User: The target is an SCP2 sterol-binding domain-containing protein from a Deltaproteobacteria bacterium.

Target sequence: MAEPLSVKPIFEAMPFSLNKEAVKEAAAVYQFNLSGEGGGQFVVAIKNGACTVQEGVTPAPDATISAAAADYLSVVTGAVPFGLAYINGRLKVEGDLRLVLRLGTYFAPQS

Starting 81-residue minibinder: DDEEEYREVLKRLKFVKELFYLMVEDDDDEEEAEAEATEFFDDLYNGIKSLDFPEEKQEELLKILREIFDEFIEKIRERNQ

Predicted structure:
Amino acid sequence: MAEPLSVKPIFEAMPFSLNKEAVKEAAAVYQFNLSGEGGGQFVVAIKNGACTVQEGVTPAPDATISAAAADYLSVVTGAVPFGLAYINGRLKVEGDLRLVLRLGTYFAPQS
Amino acid sequence: DDEEEYREVLKRLKFVKELFYLMVEDDDDEEEAEAEATEFFDDLYNGIKSLDFPEEKQEELLKILREIFDEFIEKIRERNQ
Repeated sequence: MAEPLSVKPIFEAMPFSLNKEAVKEAAAVYQFNLSGEGGGQFVVAIKNGACTVQEGVTPAPDATISAAAADYLSVVTGAVPFGLAYINGRLKVEGDLRLVLRLGTYFAPQS
Repeated sequence: DDEEEYREVLKRLKFVKELFYLMVEDDDDEEEAEAEATEFFDDLYNGIKSLDFPEEKQEELLKILREIFDEFIEKIRERNQ
């Protein structure tokens, strides 16, 4: 586990990690482009209180998140704050930035 | 290159004001909203400090960030008046 981790297990776990209250009225499609070892392209859709994840590309995402896989892992594990990664360009956002900020709240522990 | 990277950070700062409002959108408590905004400010501050700019340009970016933050905090406090 000291070598680069893959992002794929994190995305596969997303449908099972939802905060039900946070997503009950949410609707958004996210494109993730994660470069380098352990990365990939993923489409995450939040709709009807549920999350779906598919590998690949969607033609019309509401927001696109681009980062090196290692940088993305640092942010989602809490090692690096989102704001720090955003302002210094380690995590790039295109489209509706509001939806990207809200994404973190969809997976916060409730219990 | 340094000029392009500096302009990219300025573009991100342009959206930071919106990000402050979005972070506290669901907060009804002024004190809690200020605490969240302060934490976000600290994250942005440290992010800018991590960039390899000449000290003068880094100070310019940090000054802009502080002005945005101060204006935001003032607006939060004014809604109680």

How does the binder sit?

Expert: Every structure and outcome here is a computed prediction, unchecked by experiment. The binder lays its first two helices against the target. Its Val9, Arg12, Leu13, Leu44 and Ile48 gather around target Ile87, while its Phe40 and Asp43 cover target Gly83. Further along the first helix, the binder meets target Leu97, Arg98, Leu101 and Arg102.

User: Each mutant is compared with the incumbent, the best design so far. Binder Leu19, in the first helix, touches target Tyr86, Leu97 and Leu101. Does L19A gain or lose affinity?

Expert: It gains predicted affinity and becomes the incumbent. Ala19 touches target Leu97 and Arg98, and Arg98 also picks up packing from binder Met23 and a salt bridge from binder Asp26. The smaller side chain may let the helix settle closer.

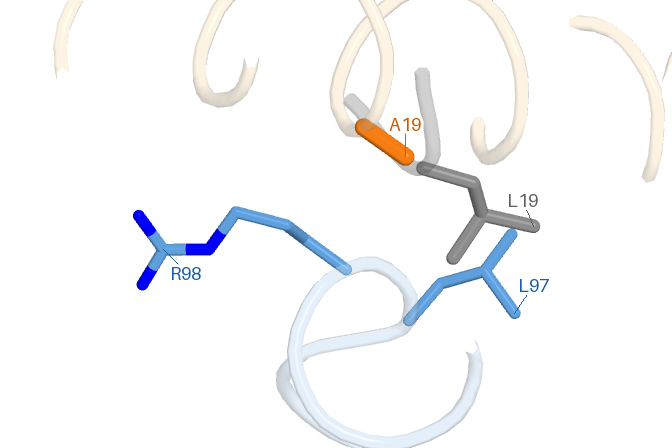
L19A beside target Leu97 and Arg98, with the old binder laid onto the new pose, the old side chain gray, the new one orange and target residues blue. Only one of the repeated predictions is pictured each time, with dashes for its possible hydrogen bonds; the text follows the consensus of the predictions, so the two can differ.

User: Binder Arg12, in the first helix, lies against target Tyr86 and Ile87 and hydrogen-bonds to the Ile87 backbone. Does R12A favour or disfavour complex formation?

Expert: The prediction strongly disfavours it. Ala12 keeps only the Tyr86 contact. A methyl group offers neither arginine's reach nor its hydrogen-bond donors, which probably explains the drop.

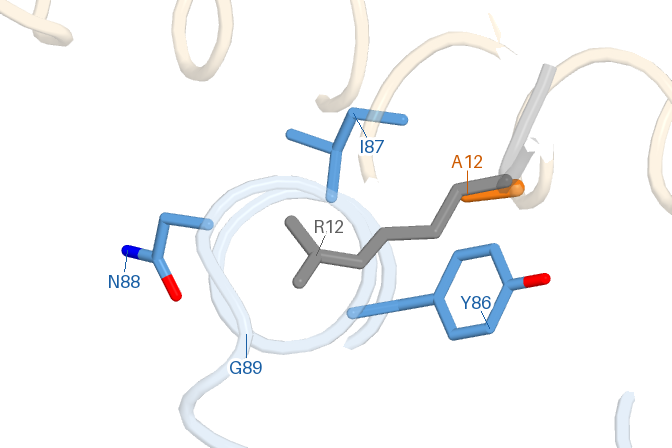
R12A beside target Tyr86, Ile87, Asn88 and Gly89.

User: R12Q+L22M replaces that arginine along with binder Leu22, which rests on target Arg98. Is it tolerated?

Expert: No, predicted affinity falls sharply. Gln12 touches target Ile87 without the hydrogen bond, and Met22 finds no lasting contact. This pair alone cannot separate the two effects.

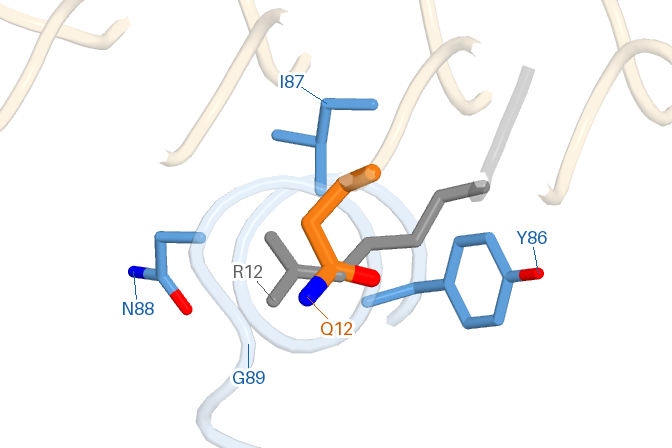
R12Q beside target Tyr86, Ile87, Asn88 and Gly89.

User: R12H+G47N changes the arginine and binder Gly47, which grazes target Leu84 and Ile87 from the second helix. Gain or loss?

Expert: A large predicted loss, with no reliable pose to inspect. Histidine may be too short for the backbone bond, and asparagine may crowd a tight spot, but both are guesses.

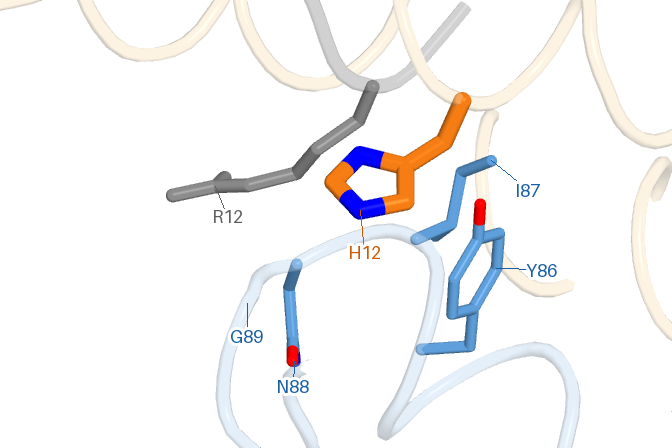
R12H beside target Tyr86, Ile87, Asn88 and Gly89.

User: Does R12Q alone, at the position bonded to the target Ile87 backbone, favour or disfavour the complex?

Expert: It is strongly disfavoured in the model. Gln12 still touches target Tyr86 and Ile87, but the hydrogen bond goes, and binder Ala19 loses target Arg98. Packing at position 12 seems insufficient without arginine's length and charged tip.

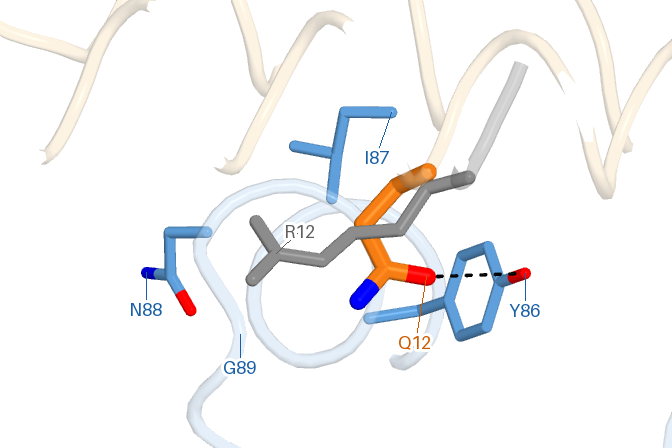
R12Q as a single swap, near target Tyr86, Ile87, Asn88 and Gly89.

User: Binder Ile48, in the second helix, touches target Ile87, and Leu51, in the following loop, touches target Asn88. Is I48M+L51M tolerated?

Expert: No, computed affinity drops. Both methionines keep those partners, though binder Ala19 loses target Arg98. Flexible side chains may hold this edge less firmly.

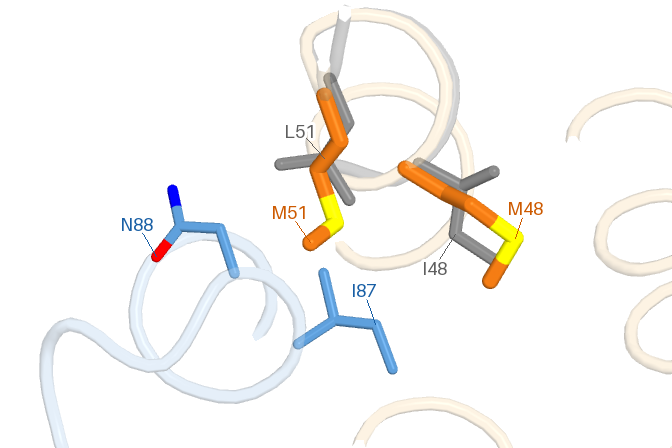
I48M and L51M beside target Ile87 and Asn88.

User: Binder Asp26, in the first helix, salt-bridges target Arg98, and Asp43, in the second, touches target Pro81 and Gly83. Does D26K+D43E gain or lose?

Expert: It gains predicted affinity and is the new incumbent. Lys26 still lies against Arg98, while binder Asp27 takes over the salt bridge. Glu43 keeps its packing and adds a hydrogen bond to the Gly83 backbone, plausibly thanks to its extra carbon. Neither swap can be credited alone.

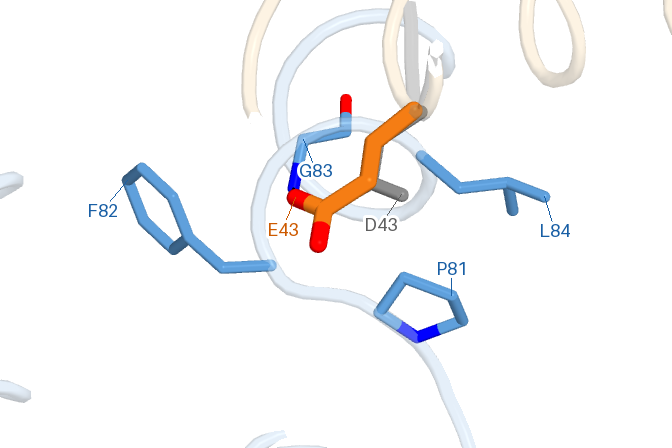
D43E beside target Pro81, Phe82, Gly83 and Leu84.

User: I48F+L51I returns to the binder residues on target Ile87 and Asn88. Is binding favoured or disfavoured?

Expert: Disfavoured, the prediction says. Phe48 and Ile51 keep the same partners, so the contacts don't explain it. Shape may matter here beyond being hydrophobic.

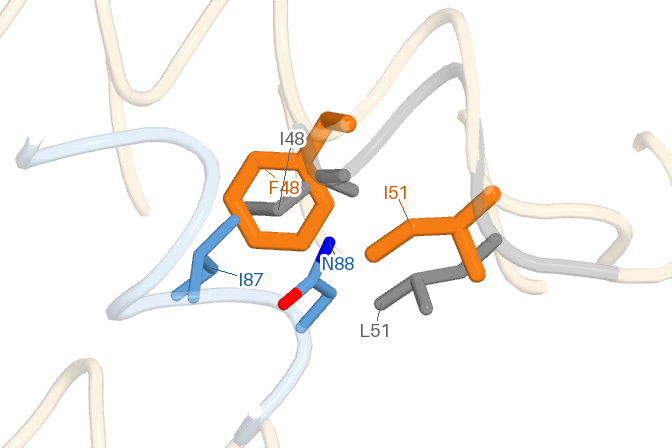
I48F and L51I beside target Ile87 and Asn88.

User: Binder Leu22 rests on target Arg98, and Leu44, in the second helix, on target Gly83 and Ile87. Is L22A+L44M tolerated?

Expert: Yes, predicted affinity is about unchanged, so the incumbent stays. Both new residues keep those contacts. Binder Phe15 gains target Val93 and Leu97, and binder Phe40 gains target Tyr86, suggesting a small repacking with no net benefit.

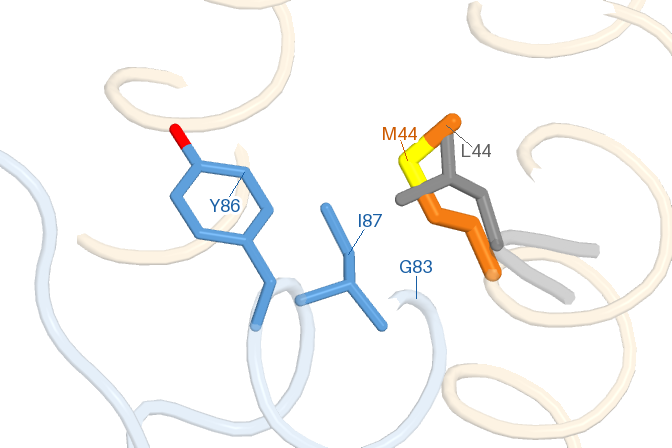
L44M beside target Gly83, Tyr86 and Ile87.

User: In the incumbent, binder Arg12 also makes a backbone hydrogen bond with target Tyr86, and Glu32, in the second helix, just brushes target Arg102. Does R12E+E32R gain or lose?

Expert: It loses heavily in the prediction, and no pose is trustworthy. Glutamate cannot donate a hydrogen bond to a backbone carbonyl, and Arg32 could repel target Arg102, so either reversal might contribute.

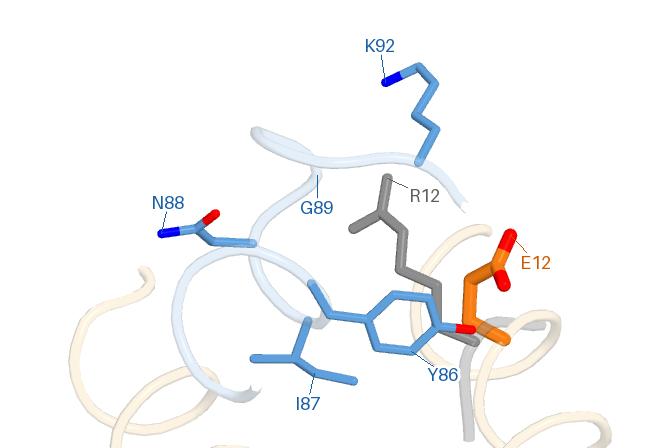
R12E laid onto the earlier design's pose, near target Tyr86, Ile87, Asn88, Gly89 and Lys92.

User: Binder Glu78, in the third helix, has no lasting target contact. Does E78A favour or disfavour the complex?

Expert: Neither; the computed result is about the same, and the incumbent stays. Ala78 makes no steady contact either, as expected away from the interface.

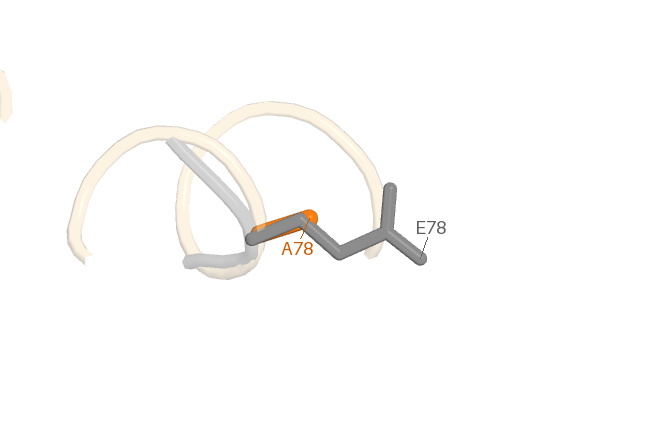
E78A, with no target residue close enough to be drawn.

User: Binder Phe15, in the first helix, grazes target Tyr86, Val93 and Leu97. Phe40, in the second, sits against target Phe82, Gly83, Leu97 and Leu101. Is F15Y+F40Y tolerated?

Expert: No, predicted affinity falls steeply and the pose becomes uncertain. Each swap adds a hydroxyl near hydrophobic surface, where burying it without a partner could be costly. Which matters more is unresolved.

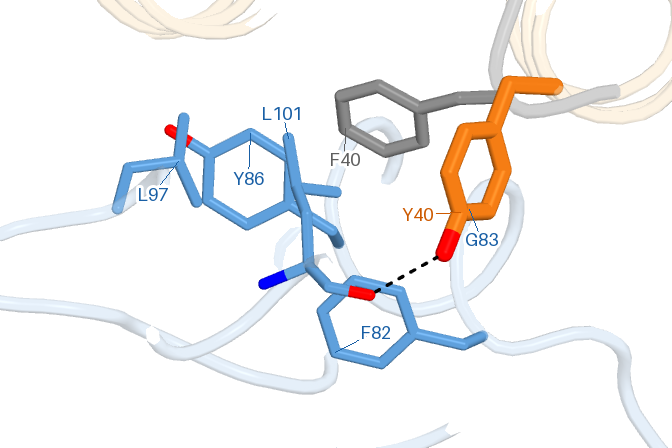
F40Y among target Phe82, Gly83, Tyr86, Leu97 and Leu101.

User: R12Y+F15I replaces the arginine bonded to target Tyr86 and Ile87, plus that lightly touching phenylalanine. Gain or loss?

Expert: A large predicted loss, without a dependable pose. Tyrosine's rigid ring probably cannot mimic arginine's flexible, charged reach, and the part Ile15 plays is unknown.

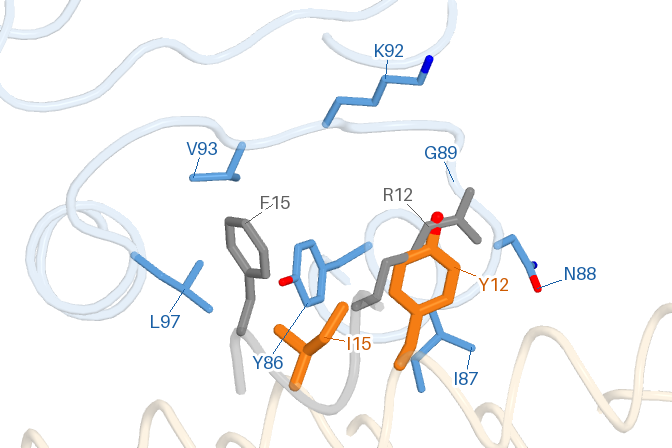
R12Y and F15I near target Tyr86, Ile87, Asn88, Gly89, Lys92, Val93 and Leu97.

User: Binder Asp28, in the loop after the first helix, sits near the like charge of target Glu25. Binder Glu36, in the second helix, salt-bridges target Arg102. Does D28K+E36I favour or disfavour binding?

Expert: The model favours it, and this mutant becomes the incumbent. Lys28 forms a salt bridge with target Glu25, Ile36 packs against target Thr105, and binder Phe15 now lies on target Val93, Glu94 and Gly95. Turning repulsion into attraction and adding hydrophobic contact may together outweigh the lost bridge.

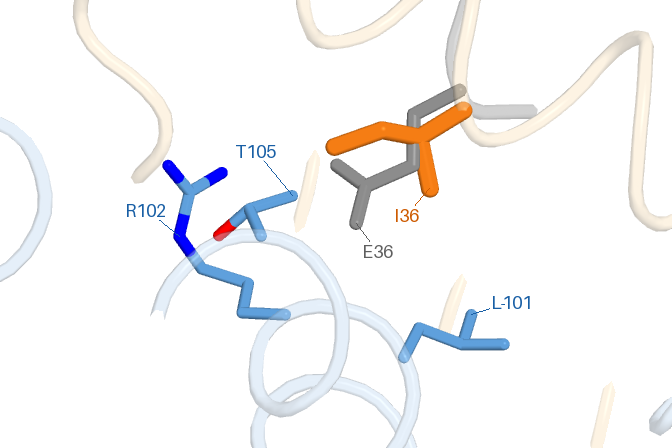
E36I beside target Leu101, Arg102 and Thr105.

User: R12S+I36T changes the arginine on target Tyr86 and Ile87 and the isoleucine on target Thr105. Is it tolerated?

Expert: No, the predicted loss is large. Ser12 only skims its former partners, Thr36 has no stable contact, and binder Phe15 leaves target Val93, Glu94 and Gly95. Smaller polar side chains seem to loosen both ends of the interface.

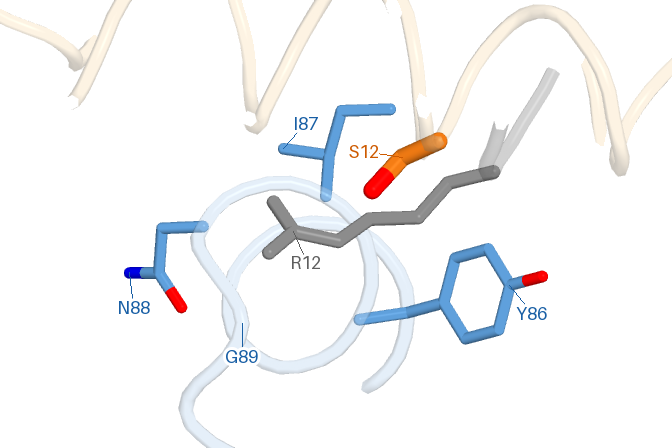
R12S beside target Tyr86, Ile87, Asn88 and Gly89.

User: Binder Glu32 now salt-bridges target Arg102. Does E32K gain or lose affinity?

Expert: Neither, by the prediction, so the incumbent stays. Lys32 has no persistent target contact. The bridge appears dispensable, perhaps because binder Asp27 also pairs with Arg102 in the incumbent.

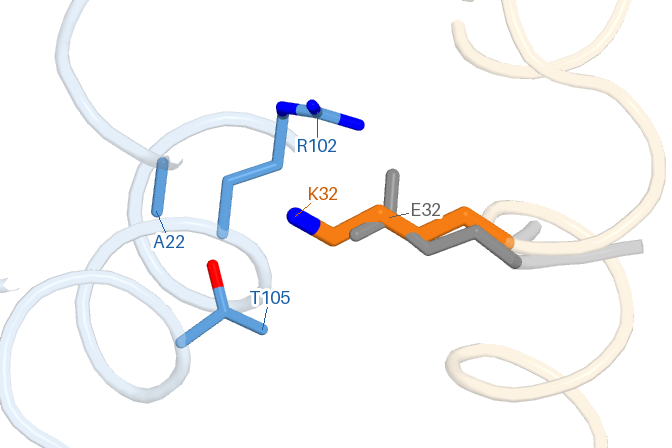
E32K near target Ala22, Arg102 and Thr105.

User: Which design comes out best, and what does this target want?

Expert: The best carries L19A+D26K+D28K+E36I+D43E. It is predicted to bind far better than the start, with a confidently modelled interface.

Its sequence: DDEEEYREVLKRLKFVKEAFYLMVEKDKDEEEAEAIATEFFDELYNGIKSLDFPEEKQEELLKILREIFDEFIEKIRERNQ

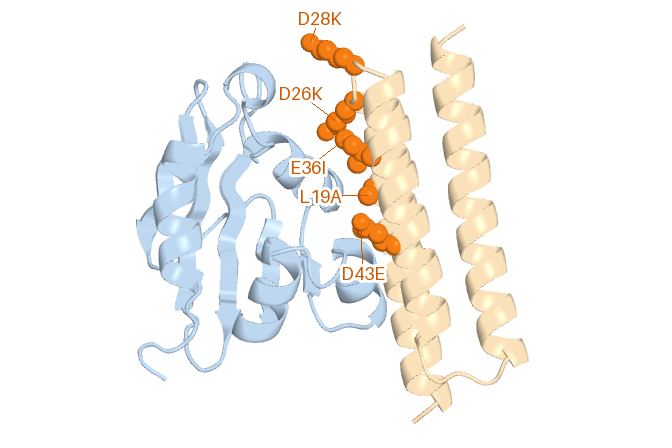
The whole final complex, with the target pale blue, the binder pale orange and side chains that differ from the start as orange spheres.

The predictions most clearly favour arginine at binder position 12, packing on target Tyr86 and Ile87 and hydrogen-bonding to the Ile87 backbone. Every mutant lacking it fares far worse, including the single swaps to alanine and glutamine. They also favour hydrophobic cover for target Ile87 and Asn88 from binder Val9, Leu13, Leu44, Ile48 and Leu51, phenylalanines at 15 and 40 around target Leu97, and a small residue at 19.

At the rim, on the evidence of paired swaps, they favour binder Glu43 reaching the target Gly83 backbone, Lys26 and Asp27 beside target Arg98, Lys28 opposite target Glu25, and Ile36 on target Thr105. Binder positions 32 and 78 look permissive, as do 22 and 44 in the L22A+L44M pair. The predictions argue against replacing Arg12, putting tyrosines at both 15 and 40, or reshaping the Ile48 and Leu51 pair.